Researcher: The target is a PiggyBac transposable element-derived protein domain-containing protein from Bacillales.

Target sequence: MNTIPQSIIQSKYLMGTLNLFLKHHKLRRYCSNQYIDVVNETINVSALKRISRPWSKSEKFMLALALHLYNESNKVNLSDMDCLDDVNKRLAFEAIHLRFQ

Starting binder: SKLAVIADMKAFLREDRPETKRAIRELPRAHPGELSEAEAREALRETDELHRKDMIKLSEMAVQLQ

A model of the two together, with the target as the first chain:
């Protein structure tokens, strides 16, 4: 899975992920090209995982969801949504909708 | 909507650009010996080209989603 060329990733796979990065209070700090390469449709997963080590459980879940929607190799535990406030829960559902609609 | 996500990403990149360029311009003075003035100028040109490519790509994605 990780060896599949990123050139075949479709724009629709990225929209939910971008929405999370653009709207989430912590993820918004990492919308820059260092972390999201719009032209190649890639995300610097290793850098984001390293940066996120000290993040809260809620913040870690939102990153994991964003990465999962992008290329599915990053797994999420849906029961962790219990740690989300109403705003982040709505963001999570919106991103899922964007990805699969 | 997906088009709204693209518009938001474009807006983010436009808002972030002046700060990015300011930070690059200051690196030679903030970190002597790590980055020369010539390297900073090249980084600025690269940032301008990257911005152009990003905007073109986002516009293409918007067309594809219509």
């Amino acid at each position: 899975m990780n060896t599949i060329p990123q050139s075949i990733i479709q724009s629709k796979y990225l929209m939910g992920t971008l929405n999370l990065f653009l709207k989430h209070h912590k993820l918004r700090r990492y919308c820059s090209n260092q972390y999201i390469d719009v032209v190649n449709e890639t995300i610097n997963v290793s850098a984001l995982k390293r940066i996120s080590r000290p993040w809260s459980k809620s913040e870690k879940f939102m990153l994991a969801l964003a990465l999962h929607l992008y290329n599915e190799s990053n797994k999420v535990n849906l029961s962790d949504m219990d740690c989300l406030d109403d705003v982040n829960k709505r963001l999570a559902f919106e991103a899922i909708h964007l990805r699969f609609q | 909507s997906k088009l709204a996500v693209i518009a938001d990403m474009k807006a983010f990149l436009r808002e972030d650009r002046p700060e990015t360029k300011r930070a690059i311009r200051e690196l030679p003075r903030a970190h002597p010996g790590e980055l020369s003035e010539a390297e900073a100028r090249e980084a600025l040109r690269e940032t301008d080209e990257l911005h152009r490519k990003d905007m073109i790509k986002l516009s293409e994605m918007a067309v594809q989603l219509q």

Modeller: All structures and binding changes here are computed predictions, not experimental observations.

Researcher: What does L65->K do to the binder?

Modeller: The modelled interaction gets much weaker. L65, on the binder's second helix, rests against the target's M15, and with lysine there the complex has no reliable predicted arrangement. A charged side chain is probably a poor partner for that greasy methionine. The starting design stays.

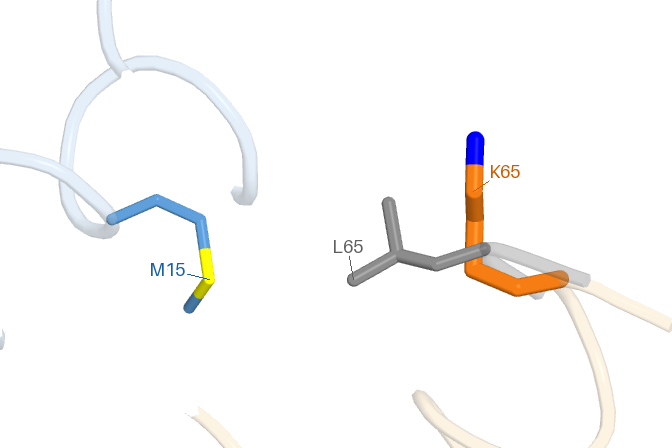
L65->K beside the target's M15, with the old side chain in gray, the new one in orange and target residues in blue. Only one of the repeated predictions is pictured each time, with dashes for its possible hydrogen bonds; the text follows the consensus of the predictions, so the two can differ.

Researcher: And K2->N, on the first helix?

Modeller: That mutant is predicted to bind more tightly and becomes the best design so far. Lysine lay against the target's M15, L98 and Q101. Asparagine gives up L98, keeps M15 and hydrogen-bonds to Q101, which its short amide seems well placed to reach. Elsewhere, the binder's D54 gains a hydrogen bond to the target's N33, and L65 takes over from M61 against the target's S11, so the benefit may not be purely local.

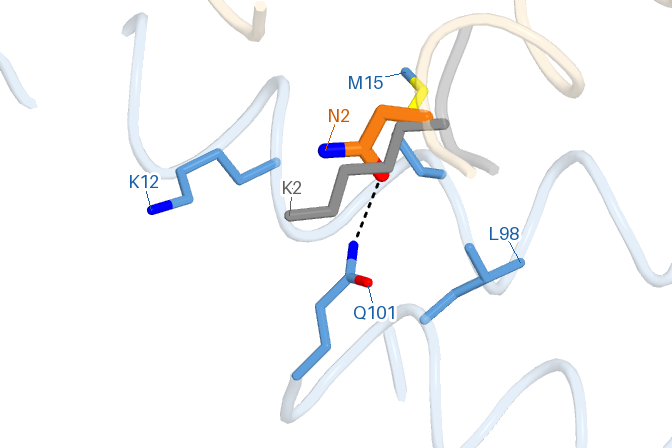
K2->N with the target's K12, M15, L98 and Q101.

Researcher: With N2 carried forward, how does M9->L + L65->K fare?

Modeller: It scores far below the best design so far. The binder's M9 touched the target's L22, while L65 covered S11, K12 and M15. The mutant has no dependable pose. Lysine at 65 was already damaging alone, so this says little about leucine at 9.

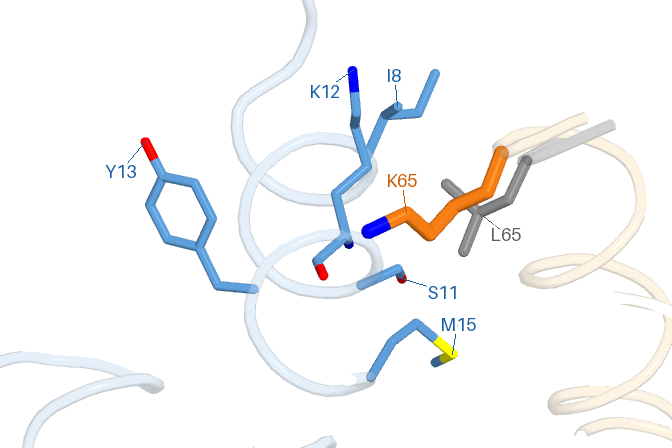
L65->K, overlaid on the earlier design's pose, with the target's I8, S11, K12, Y13 and M15.

Researcher: What about M9->G + F12->G?

Modeller: The modelled interface deteriorates sharply. Both first-helix residues leaned on the target's L22, and F12 also reached C31. With two glycines, the binder cannot be placed with confidence. Glycine removes the hydrophobic side chains and tends to loosen helices, and either effect could matter, at either position.

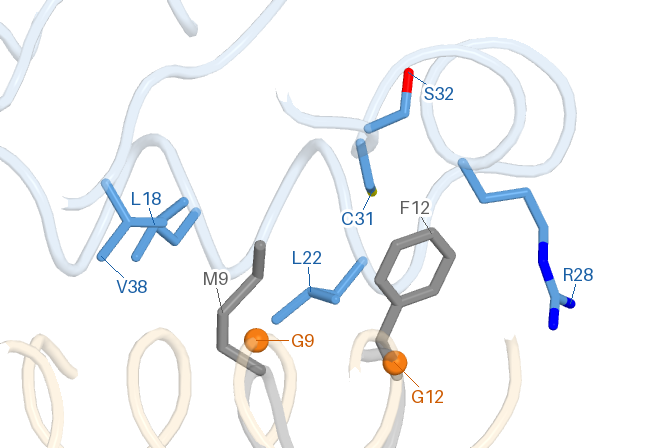
M9->G + F12->G, overlaid on the earlier design's pose, with the target's L18, L22, R28, C31, S32 and V38.

Researcher: How does N2->Q + L58->K compare?

Modeller: It is predicted to bind far more weakly, and its position on the target is uncertain. N2 supplied the hydrogen bond to the target's Q101, and L58, on the second helix, sat against the target's V38. A longer amide may miss its partner, and lysine may suit valine poorly, but the two effects cannot be separated.

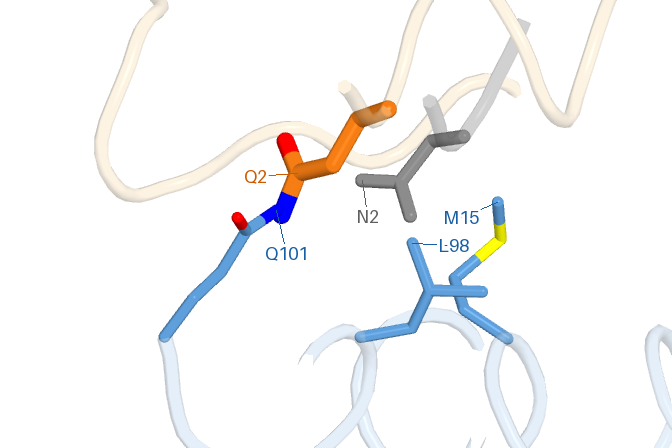
N2->Q with the target's M15, L98 and Q101.

Researcher: What happens with D8->G?

Modeller: Predicted binding falls steeply. D8 only grazed the target's L22 and K23, and glycine still grazes L22. The binder's M9 and M61 even gain contacts, with the target's C31 and S11 respectively. The contacts don't explain the loss, though glycine may destabilize the first helix.

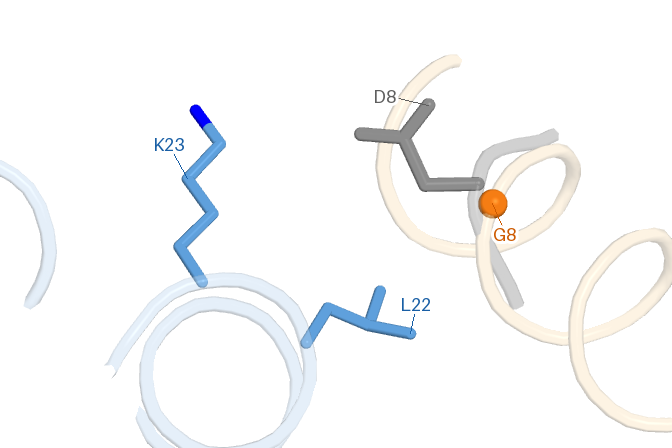
D8->G with the target's L22 and K23.

Researcher: And V5->R?

Modeller: The modelled interaction becomes much weaker. V5, on the first helix, nestles among the target's M15, L18, N19 and L98, and arginine leaves no trustworthy pose. This mostly hydrophobic spot probably has little room for a large side chain, particularly a charged one.

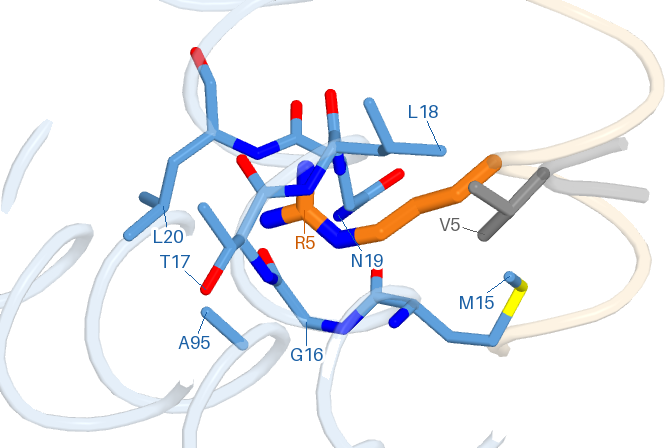
V5->R, overlaid on the earlier design's pose, with the target's M15, G16, T17, L18, N19, L20 and A95.

Researcher: What comes of M9->I + L65->M?

Modeller: The pair scores far below the best design so far. The binder had M9 on the target's L22 and L65 on S11, K12 and M15, but now no pose is convincing. Both replacements are hydrophobic, which suggests that shape matters too at one or both sites.

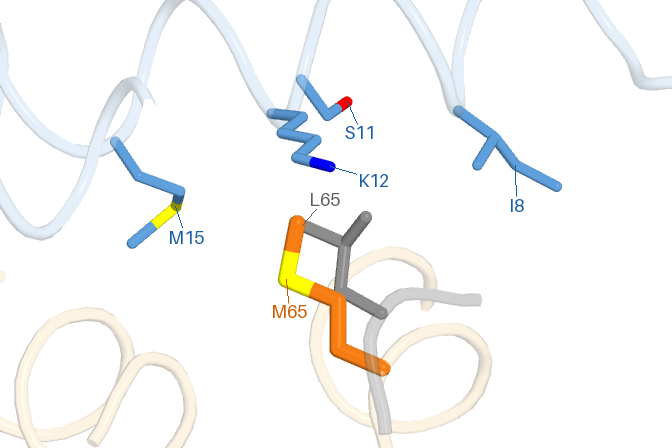
L65->M with the target's I8, S11, K12 and M15.

Researcher: How about N2->Q + M61->I?

Modeller: This mutant is predicted to bind more weakly. Glutamine keeps the contact with the target's M15 but loses the hydrogen bond to Q101. On the second helix, M61 lay against the target's E41, whereas isoleucine only brushes S11, M15 and E41. The binder's L65 also loses the target's S11. The missing hydrogen bond is a plausible cause, though neither edit is isolated.

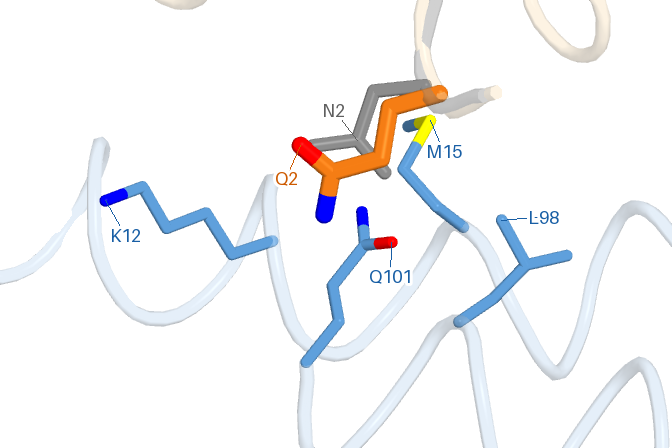
N2->Q with the target's K12, M15, L98 and Q101.

Researcher: What is the effect of S1->A + K53->H?

Modeller: Together they are predicted to diminish binding greatly. At the binder's tip, S1 skimmed the target's L98, and alanine skims L98 and Q101. On the second helix, lysine and histidine alike make only glancing contact with the target's V39. Such small contact changes don't account for the drop.

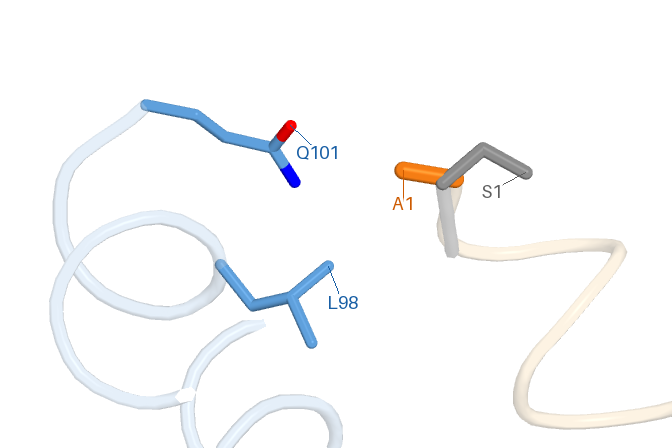
S1->A with the target's L98 and Q101.

Researcher: And K53->W by itself?

Modeller: It scores far below the best design so far. Tryptophan, like lysine, hardly reaches the target's V39, so its bulk adds no real packing. Both mutants with a ring at 53 do poorly, hinting that lysine's charge or flexibility is useful, but the contacts offer no explanation.

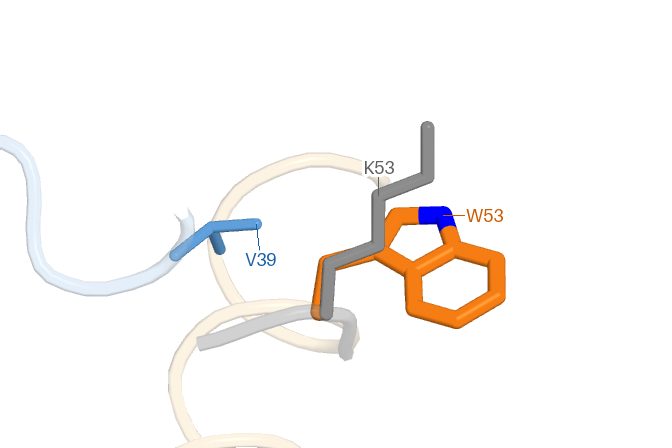
K53->W with the target's V39.

Researcher: What does I6->M give?

Modeller: A much weaker modelled interaction. I6, on the first helix, presses against the target's M15, and methionine in its place yields no settled pose. The compact, branched isoleucine may fit there in a way that a longer, floppier chain cannot.

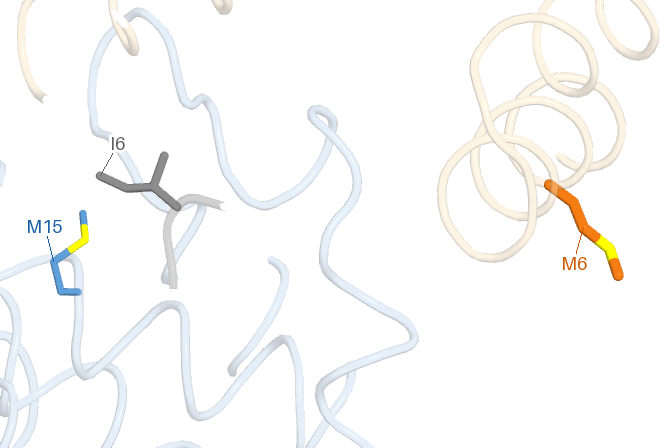
I6->M, overlaid on the earlier design's pose, with the target's M15.

Researcher: How does D8->E + P18->R do?

Modeller: Predicted binding is about unchanged, so neither edit is kept. Glutamate brushes the target's L22, where aspartate brushed L22 and K23, and neither residue at 18 makes lasting contact. The binder's F12 picks up the target's S32, while D54 loses its hydrogen bond to the target's N33. Unlike glycine, glutamate favors helices, which may be why it seems tolerated at 8.

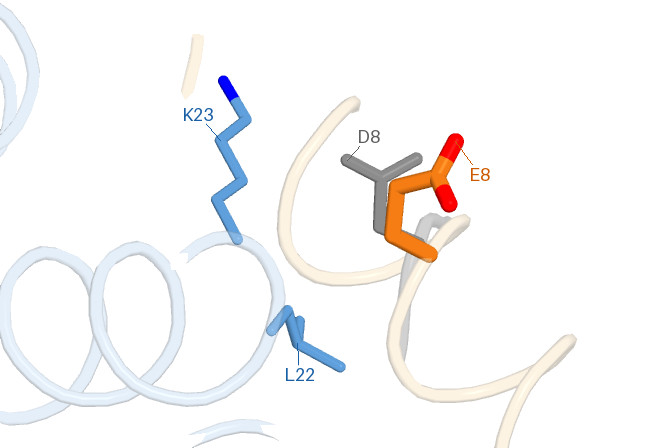
D8->E with the target's L22 and K23.

Researcher: What about M9->A + D54->L?

Modeller: The modelled interface deteriorates badly, and the binder's placement becomes unreliable. Alanine has much less side chain than M9 to offer the target's L22, and leucine cannot make D54's hydrogen bond to the target's N33. Either could contribute, although that bond also disappeared in the previous mutant with no net cost.

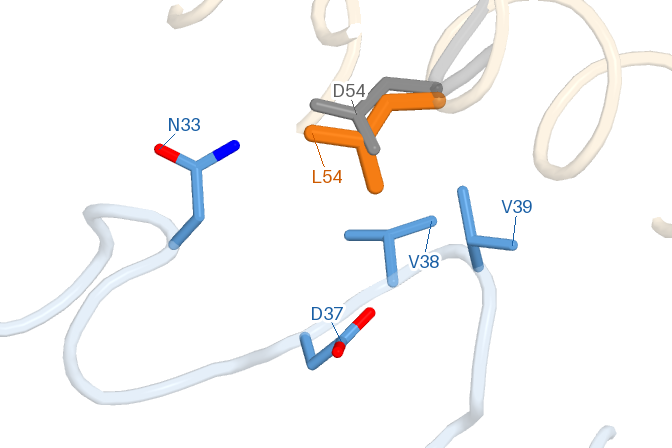
D54->L, overlaid on the earlier design's pose, with the target's N33, D37, V38 and V39.

Researcher: And F12->L?

Modeller: It scores level with the best design so far, and F12 stays. Leucine touches the target's L22 and C31 just as phenylalanine did, while the binder's D8 and M9 settle against L22 and C31 respectively. This patch apparently accepts a hydrophobic side chain without an aromatic ring.

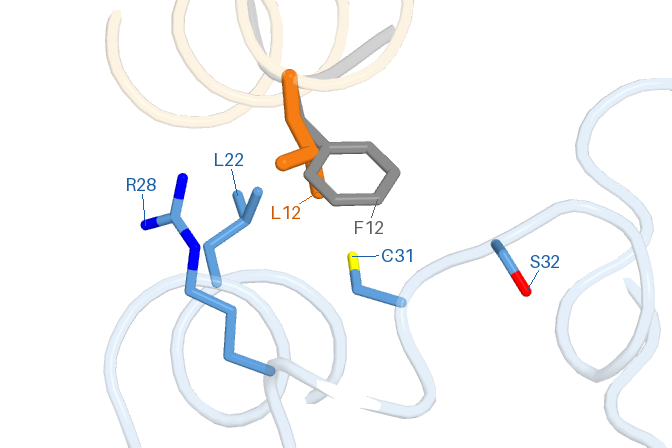
F12->L with the target's L22, R28, C31 and S32.

Researcher: What happens with N2->L?

Modeller: The mutant is predicted to bind much more weakly. Asparagine touched the target's M15 and hydrogen-bonded to Q101, whereas leucine gives no credible pose. The two are similar in size, so the polar amide is probably what counts.

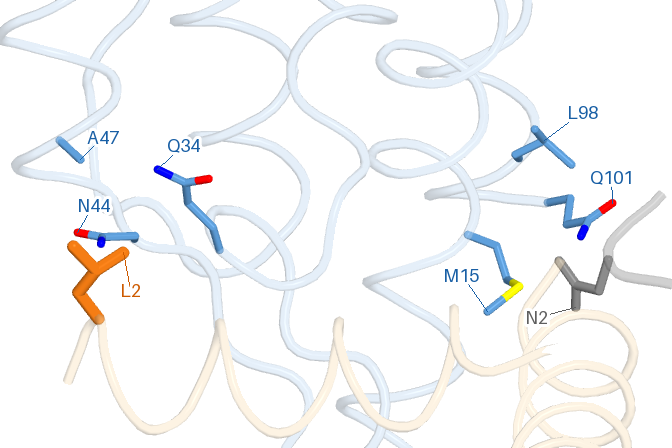
N2->L, overlaid on the earlier design's pose, with the target's M15, Q34, N44, A47, L98 and Q101.

Researcher: How does P28->A + D54->Q fare?

Modeller: It is predicted to boost binding greatly, and it becomes the best design so far. Neither proline nor alanine at 28 has steady contact with the target. Glutamine at 54 trades aspartate's hydrogen bond to the target's N33 for light contact with N33, V38 and V39, and the binder's F12 gains the target's S32. These shifts hardly explain so large a gain. Replacing proline may steady the first helix, or removing the charge at 54 may help, but neither edit can take the credit alone.

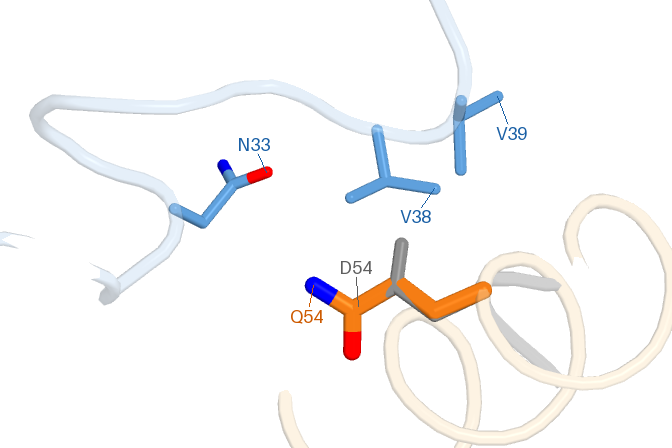
D54->Q with the target's N33, V38 and V39.

Researcher: With A28 and Q54 carried forward, what does M61->T do?

Modeller: The modelled interaction is about as strong as before, and M61 stays. Methionine rested on the target's E41, while the smaller threonine only skims S11, M15 and E41. That packing seems to contribute little in this design.

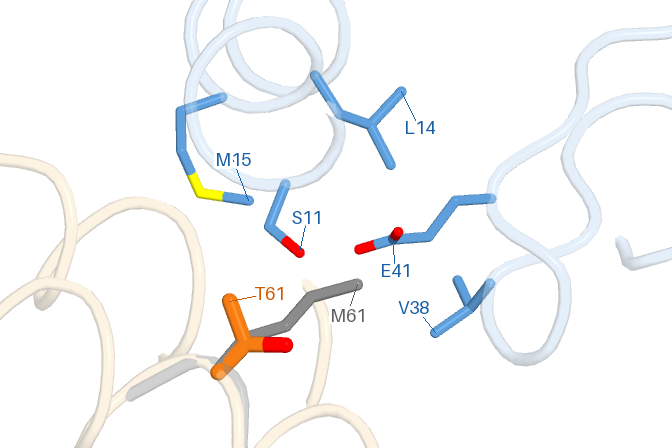
M61->T with the target's S11, L14, M15, V38 and E41.

Researcher: And V5->F + L50->Q?

Modeller: This mutant scores far below the best design so far and has no well-defined pose. V5 fitted among the target's M15, L18 and N19, and L50, on the second helix, lay against the target's N33. Phenylalanine may crowd the site, as arginine seemed to, but losing leucine at 50 could also contribute.

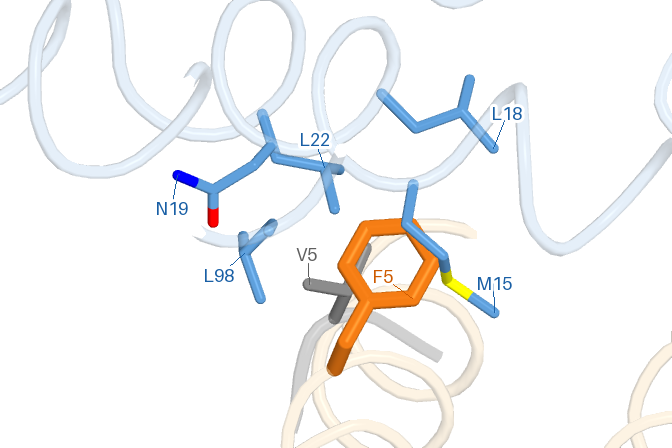
V5->F with the target's M15, L18, N19, L22 and L98.

Researcher: Which design is best overall?

Modeller: The one carrying K2->N + P28->A + D54->Q. It is predicted to bind far more tightly than the starting design, and its interface is modelled with confidence.

Final binder: SNLAVIADMKAFLREDRPETKRAIRELARAHPGELSEAEAREALRETDELHRKQMIKLSEMAVQLQ

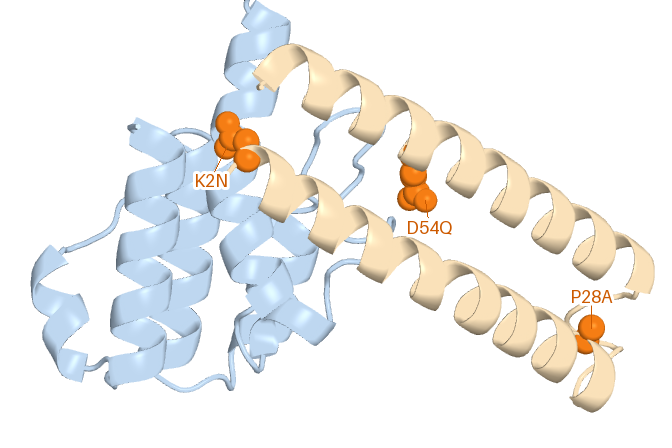
The whole final complex, with the target in pale blue, the binder in pale orange and the side chains that differ from the start as orange spheres.

Researcher: What does this target want from a binder?

Modeller: The predictions favor closely fitted hydrophobic side chains around the target's helical M15, L18 and L22. On the binder, that means a small valine at 5, isoleucine at 6 and leucine at 65, all touching the target's M15. Phenylalanine or leucine serves at 12, against the target's L22 and C31. Methionine at 9 is the safest choice, though it was only ever changed alongside other edits. At 2, the predictions favor asparagine, a short amide that hydrogen-bonds to the target's Q101.

The binder's second helix also holds the target's loops, with L50 on N33, L58 on V38 and K57 forming a salt bridge with E41, although none of these was changed alone. Alanine at 28 and glutamine at 54 are favored as a pair, and 61 accepts threonine as well as methionine.

The predictions argue against large side chains at 5, methionine at 6, lysine at 65 and leucine at 2. They also disfavor glycine at 8 and tryptophan at 53, so even positions at the fringe of the interface need care.